# Substitutions in a minibinder against a COQ10 START domain protein

The target was the Coenzyme Q-binding protein COQ10 START domain-containing protein from Burkholderiaceae.

Target sequence: MSLFASYPVWDSVALASNSDKNGAITIAISQINGGFEVHASYLAPLSQCQAYALLTDFSESEQSEGIRASKITRLSENRIRVEQQIEDKILFFSTQFESVIDYTQLPSYGMDLKQVKGYFKEYRGSWRLTPKSNGTLFSYTAFILPDQAIPLFVIEYFMNARIEKRFEKMLQKATSKAGFIPEQCK

Starting binder sequence: SISLRELFELDLKSMAAFADKLKDFVEKYLEENEGGGGSEDEEKRLFYVLFEKVDDELDARFDAQSSSFS

Every structure was computed and every binding outcome was inferred from those models, with nothing measured experimentally.

## F8L

Binder Phe8, in helix 1, lay against target Trp127, Tyr140, Phe167 and Met170. With F8L included, the candidate was predicted to underperform the parent sequence, here the starting design. Leu8 kept the same partners, which suggested that this largely aromatic pocket was better filled by a ring than by a smaller aliphatic group.

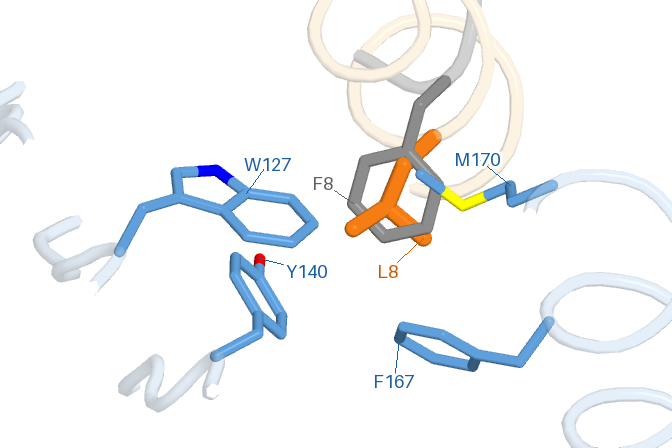
F8L beside target Trp127, Tyr140, Phe167 and Met170, with the old side chain gray, the new one orange and target residues blue. Each close-up shows one of several predicted models, with close polar atoms joined by dashes; some don't hold up in repeat predictions, and the text doesn't count them.

## K21L, F47I, Y48P and D55N

Binder Lys21, in helix 1, touched target Phe93 and Thr95. In helix 2, Phe47 and Tyr48 covered target Val154, Tyr157 and Phe158, and Asp55 formed a salt bridge with target Arg162. When these substitutions were introduced, the predicted verdict was impaired binding.

Leu21 kept its partners, Ile47 moved to target Phe153, Pro48 made no lasting contact and Asn55 lost the salt bridge. Both the missing charge and proline's tendency to disrupt helices may have contributed.

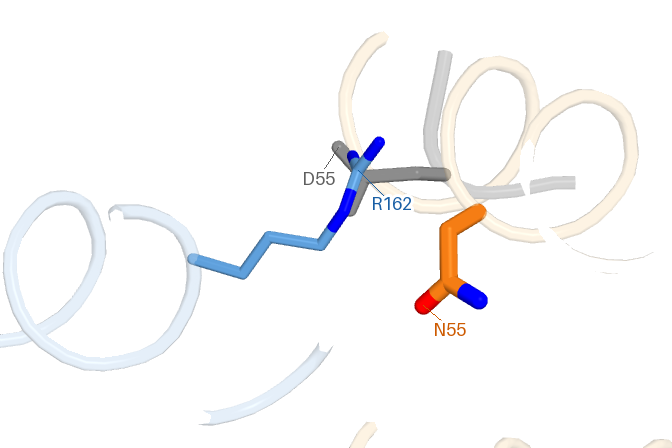
D55N beside target Arg162.

## E9M, A16W, F18Y and L58Q

In binder helix 1, Glu9 hydrogen-bonded to target Tyr123, Ala16 touched target Phe120, and Phe18 lay on target strand residues including Asp88, Ile90 and Phe93. Leu58, in helix 2, met target Ile90, Arg162 and Arg166. Carrying these substitutions, the binder was predicted to attach far less firmly.

Trp16 reached a broad hydrophobic patch and Tyr18 added hydrogen bonds, but Met9 lost its hydrogen bond and Gln58 retained only target Ile90. The added contacts evidently did not compensate, although no single cause was isolated.

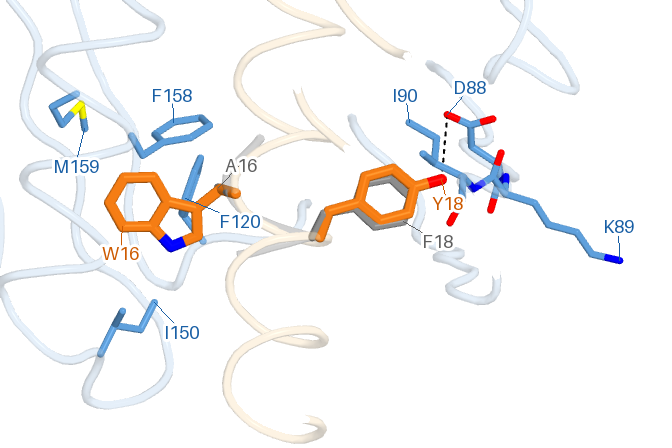
F18Y and A16W with target Asp88, Lys89, Ile90, Phe120, Ile150, Phe158 and Met159.

## S3T, D11N, M15T and A16F

Binder Ser3, in the N-terminal loop, touched target Asp57. In helix 1, Asp11 formed salt bridges with target Arg162 and Arg166, Met15 touched that same Arg162, and Ala16 met target Phe120. Here the substitutions raised predicted binding, and the candidate became the parent sequence.

Phe16 contacted target Phe36, Phe120, Ile144, Ile150 and Phe158. Thr3 hydrogen-bonded to target Glu60, while Asn11 and Thr15 met target Phe167 and Phe158, respectively. Filling the hydrophobic space beyond alanine's reach plausibly helped, but the gain belonged to the whole set.

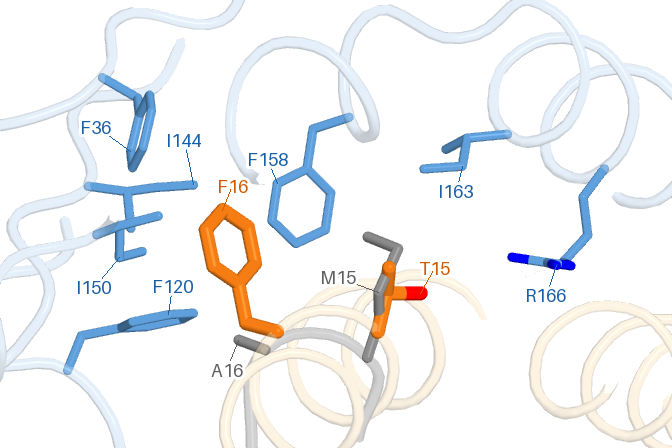
A16F and M15T among target Phe36, Phe120, Ile144, Ile150, Phe158, Ile163 and Arg166.

## E43R, E52R, E57D and R61F

In binder helix 2, Glu43 touched target Phe153, Glu52 grazed target Tyr157 and Arg162, and Glu57 met target Ile90 and Leu91. Binder Arg61 lay against target Glu65 and paired with target Asp88. Predicted affinity showed a large decline from the parent sequence.

Neither new arginine held a stable contact, Asp57 hydrogen-bonded to the backbone of target Leu91, and Phe61 lost the salt bridge. Removing a positive charge near acidic target residues while adding one near target Arg162 probably worsened the electrostatic match.

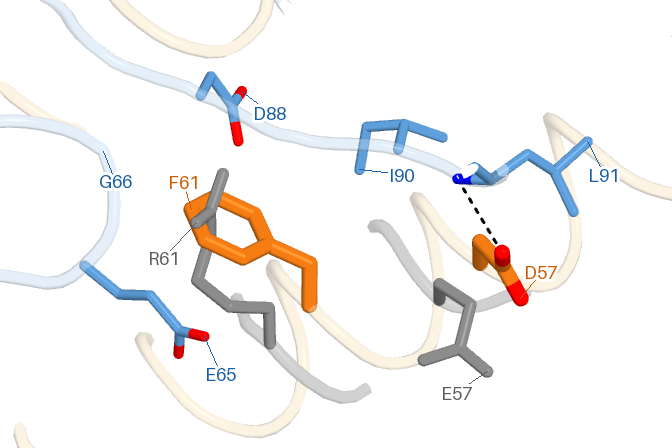
R61F and E57D with target Glu65, Gly66, Asp88, Ile90 and Leu91.

## N11R, F18I, F47Y and S70A

Binder Asn11 touched target Phe167, Phe18 covered the strand surface, and Phe47 met target Phe153, Val154 and Tyr157. The binder's terminal Ser70 made only marginal contact. This variant's predicted affinity decreased.

Arg11 kept its partner, Tyr47 lost target Tyr157 and Ala70 had no persistent contact. Ile18 retained target Ile90 and gained Phe158 but gave up the remaining strand contacts, suggesting that a branched side chain could not span this surface as the ring had.

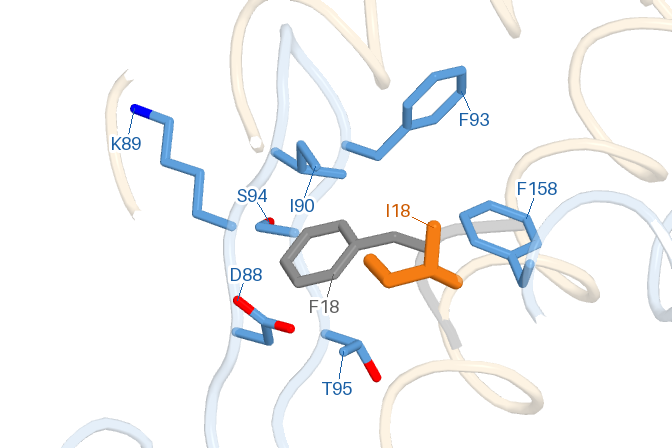
F18I with target Asp88, Lys89, Ile90, Phe93, Ser94, Thr95 and Phe158.

## E6D, E9K, K13R and L58M

In binder helix 1, Glu6, Glu9 and Lys13 hydrogen-bonded to target Gln84, Tyr123 and Ser99, respectively, while binder Leu58 touched target Ile90. With these substitutions included, the candidate was predicted to fall far short of the parent sequence.

Asp6 and Lys9 both hydrogen-bonded to target Tyr103 instead, whereas Arg13 and Met58 preserved the earlier contacts. Charge reversal at position 9, close to binder Arg5 and Arg13, may have unsettled this polar network.

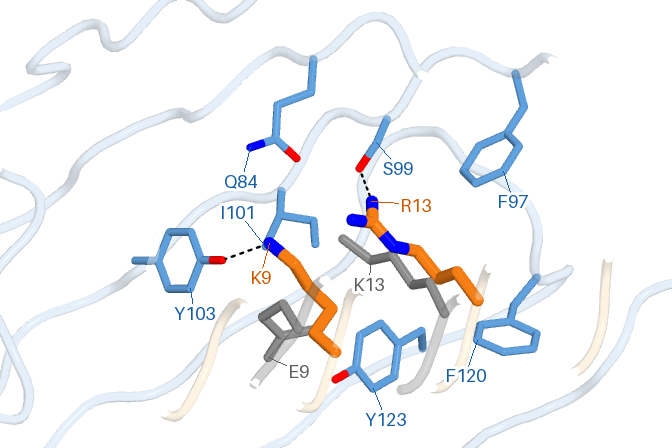
K13R and E9K with target Gln84, Phe97, Ser99, Ile101, Tyr103, Phe120 and Tyr123.

## S1T, E6N, N11L and D20I

Binder Ser1, Glu6 and Asp20 hydrogen-bonded to target Ser61, Gln84 and Tyr119, respectively, and Asn11 touched target Phe167. Once these substitutions were introduced, the computed verdict was weaker binding.

Asn6 kept its bond and Leu11 moved to target Ile163. Thr1 lost the backbone pairing, and Ile20, in helix 1, traded its hydrogen bond for packing against target Tyr119, Gln148 and Ile150. The added hydrophobic surface may not have repaid the lost polar contacts.

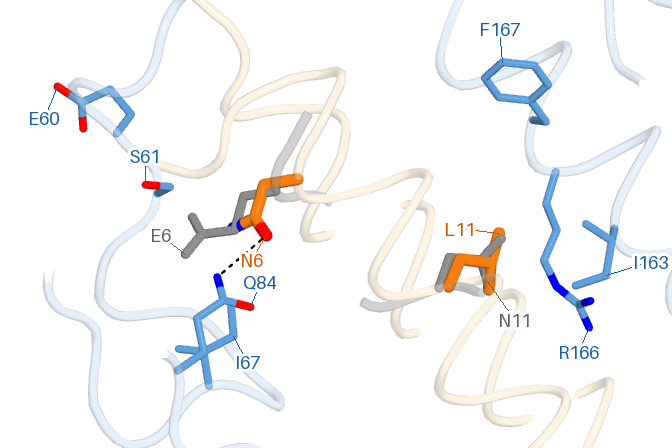
E6N and N11L with target Glu60, Ser61, Ile67, Gln84, Ile163, Arg166 and Phe167.

## I2V, F18N, F47M and D63E

Binder Ile2 brushed target Glu60 and Ser64, Phe18 covered the strand surface, and Phe47 met the helix around target Phe153. Asp63, in binder helix 2, formed a salt bridge with target Lys173. Carrying these substitutions, the binder was expected to attach much less firmly.

The candidate could not be placed reliably, so its contacts offered no explanation. Losing an aromatic residue from each helix was one plausible cause.

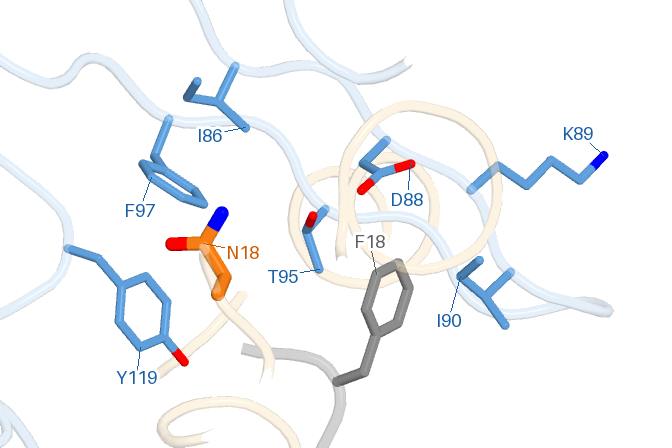
F18N, laid onto the parent's pose, with target Ile86, Asp88, Lys89, Ile90, Thr95, Phe97 and Tyr119.

## S14N

Binder Ser14, in helix 1, hydrogen-bonded to target Asp88. Here S14N lowered predicted binding. Asn14 made only glancing contact with that aspartate. Although asparagine can also donate hydrogen bonds, the spacing apparently suited the shorter serine.

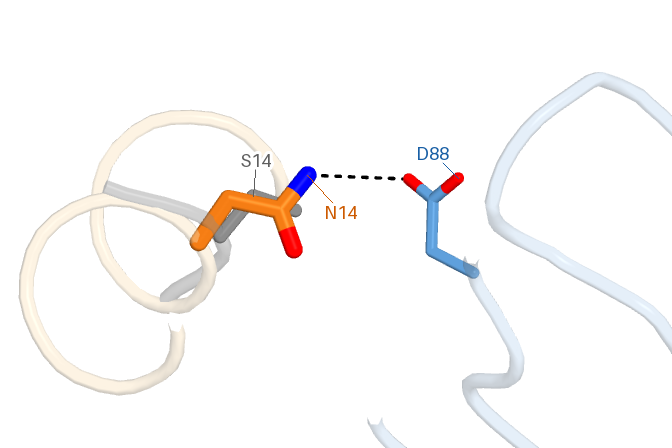
S14N beside target Asp88.

## F8I, K13F, A19M and D55Q

Binder Phe8 occupied the aromatic pocket, Lys13 hydrogen-bonded to target Ser99, and Ala19, also in helix 1, touched target Phe158. Binder Asp55 bridged target Arg162 and Arg166. Modelled affinity showed a decline from the parent sequence.

Ile8 lost target Tyr140, Phe13 lost the hydrogen bond, and Gln55 kept a hydrogen bond to target Arg166 in place of the salt bridges. Met19 reached target Ile150 and Val154. The result was consistent with a preference for a ring at binder position 8 and an acid at 55.

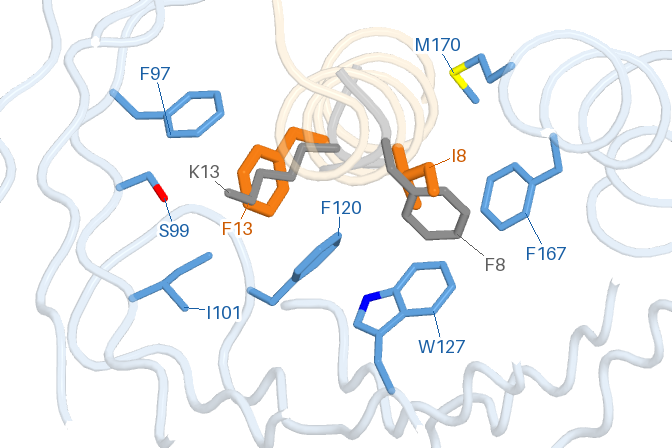
K13F and F8I with target Phe97, Ser99, Ile101, Phe120, Trp127, Phe167 and Met170.

## L22S

Binder Leu22, in helix 1, rested against target Phe93. The L22S variant's predicted affinity increased, and it became the parent sequence. Ser22 scarcely reached that ring, which now met binder Leu50. The smaller residue may have let helix 2 settle against the target, although hydrogen bonds were lost elsewhere and the contacts did not clearly explain the gain.

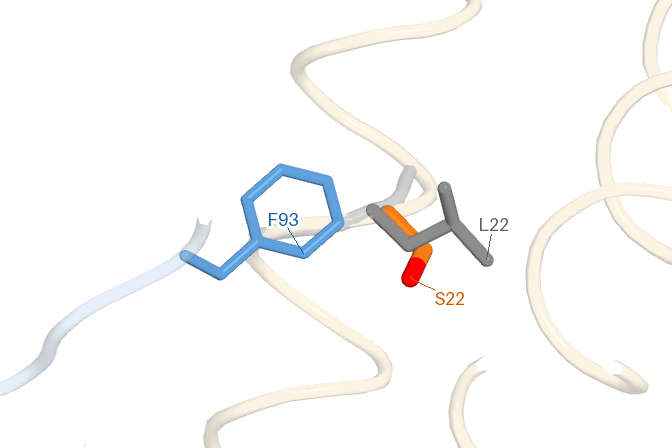
L22S beside target Phe93.

## E6W, A17V, D55V and F62Y

Binder Glu6 sat near the like-charged target Glu60, and Ala17 touched target Thr95 and Tyr119. In helix 2, Asp55 paired with target Arg162 and Arg166, and binder Phe62 lay against the latter. With these substitutions present, the candidate was predicted to underperform the parent sequence.

The binder shifted position. Trp6 met target Ser61, Ile67 and Gln84, and Val17 and Tyr62 gained partners, but Val55 lost the salt bridges. That loss, or the extra bulk, may have outweighed any relief of charge repulsion.

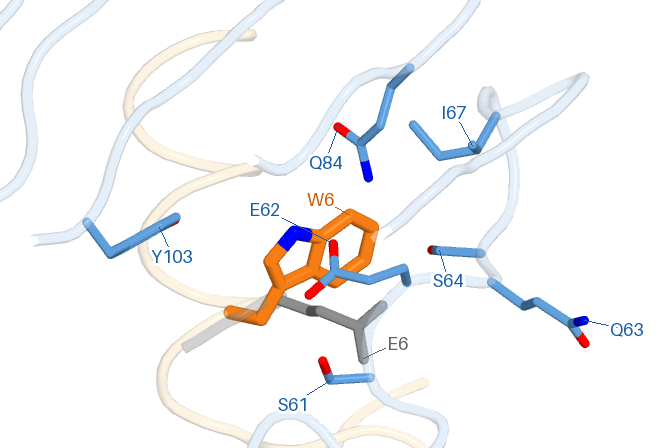
E6W with target Ser61, Glu62, Gln63, Ser64, Ile67, Gln84 and Tyr103.

## F69V

Binder Phe69, in the C-terminal loop, touched target Ala174 and hydrogen-bonded through its backbone to target Lys177. When F69V was introduced, the predicted verdict was essentially no change, and the parent sequence was retained. Val69 kept the packing without the hydrogen bond, suggesting that this peripheral ring contributed little.

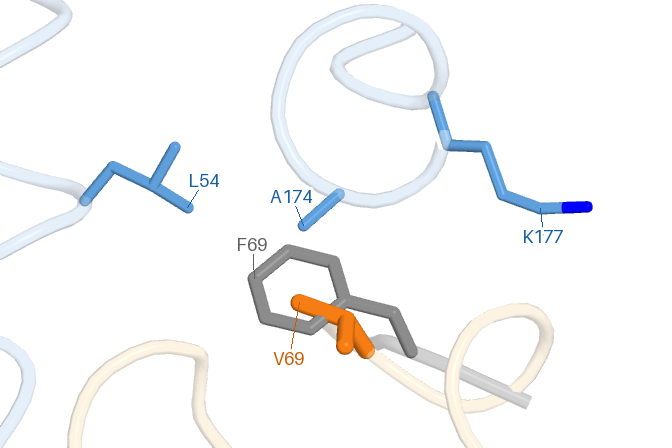
F69V with target Leu54, Ala174 and Lys177.

## L7W, K21Y, E40Y and Y48L

In binder helix 1, Leu7 touched target Met170 and Lys21 met target Phe93, Ser94 and Thr95. In helix 2, Glu40 and Tyr48 contacted target Phe153, with Tyr48 also bonding to its backbone and touching target Tyr157. Carrying these substitutions, the binder was predicted to hold far less firmly.

No dependable binding arrangement emerged. Crowding by Trp7 and loss of the Tyr48 hydrogen bond were possible but untested explanations.

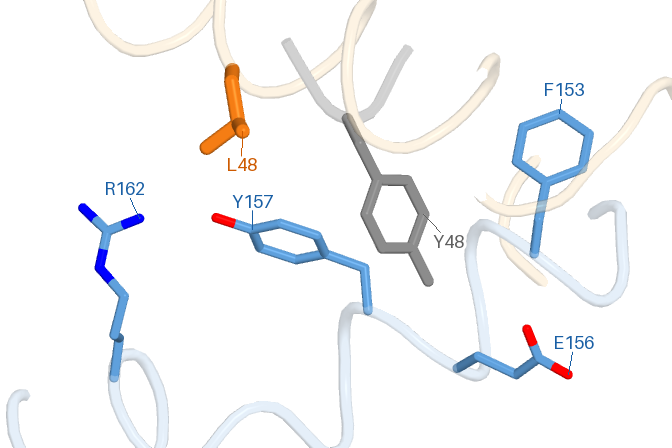
Y48L, laid onto the parent's pose, with target Phe153, Glu156, Tyr157 and Arg162.

## I2M, L7I, L10N and L50F

Binder Ile2 skimmed the loop around target Ser64, and Leu7 touched target Met170. Leu10, in helix 1, met target Gly66, Ile67 and Ile86, and Leu50, in helix 2, met target Phe93. Here the substitutions sharply lowered predicted binding.

Met2 contacted target Ser64, Ile7 kept its partner and Phe50 moved to target Phe92. Asn10 only grazed target Ile67 and Gln84, so placing an amide at this hydrophobic site was a likely contributor.

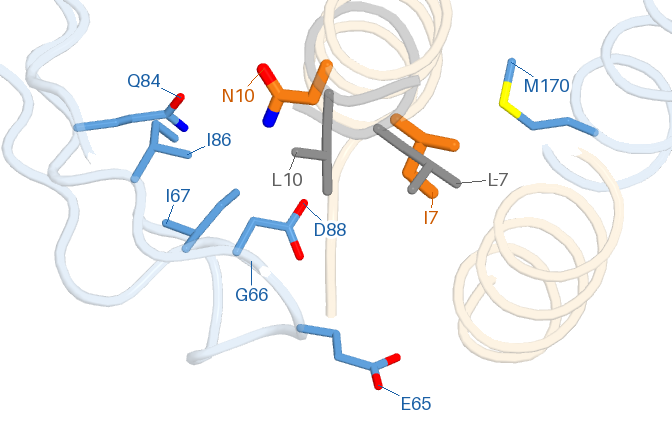
L10N and L7I with target Glu65, Gly66, Ile67, Gln84, Ile86, Asp88 and Met170.

## The design carrying S3T, D11N, M15T, A16F and L22S

The L22S candidate was the best overall. It was predicted to bind better than the starting design, and its interface was modelled with confidence.

Final binder sequence: SITLRELFELNLKSTFAFADKSKDFVEKYLEENEGGGGSEDEEKRLFYVLFEKVDDELDARFDAQSSSFS

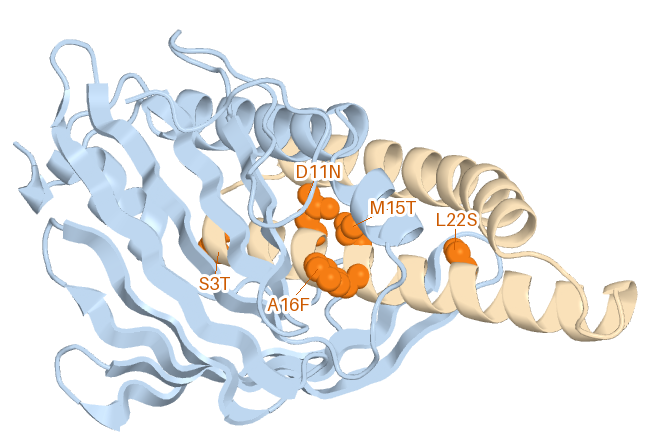
The whole final complex, with the target pale blue, the binder pale orange and side chains that differ from the start as orange spheres.

## What the predictions favored

The predictions favored a binder whose first helix presented phenylalanines to separate target surfaces: Phe8 by target Trp127 and Tyr140, Phe16 by target Phe36 and Phe120, and Phe18 by target Ile90 and Phe93. A hydrophobic Leu10 accompanied them, along with hydrogen bonds from Glu9 to target Tyr123 and from Ser14 to target Asp88. Serine was preferred to leucine at position 22. Of these positions, only 8, 14 and 22 were tested alone.

On helix 2, the favored designs kept aromatic Phe47 and Tyr48 against target Phe153 and Tyr157, acidic Asp55 against target Arg162 and Arg166, and basic Arg61 against target Glu65 and Asp88. The ring at binder position 69 appeared dispensable.

The predictions disfavored aliphatic residues at binder position 8 and asparagine at 14. Less directly, the combined substitutions argued against replacing Phe18, Glu9 or Tyr48, making position 10 polar, or removing the charges at 55 and 61. Larger side chains that merely added contacts did not reliably improve predicted binding.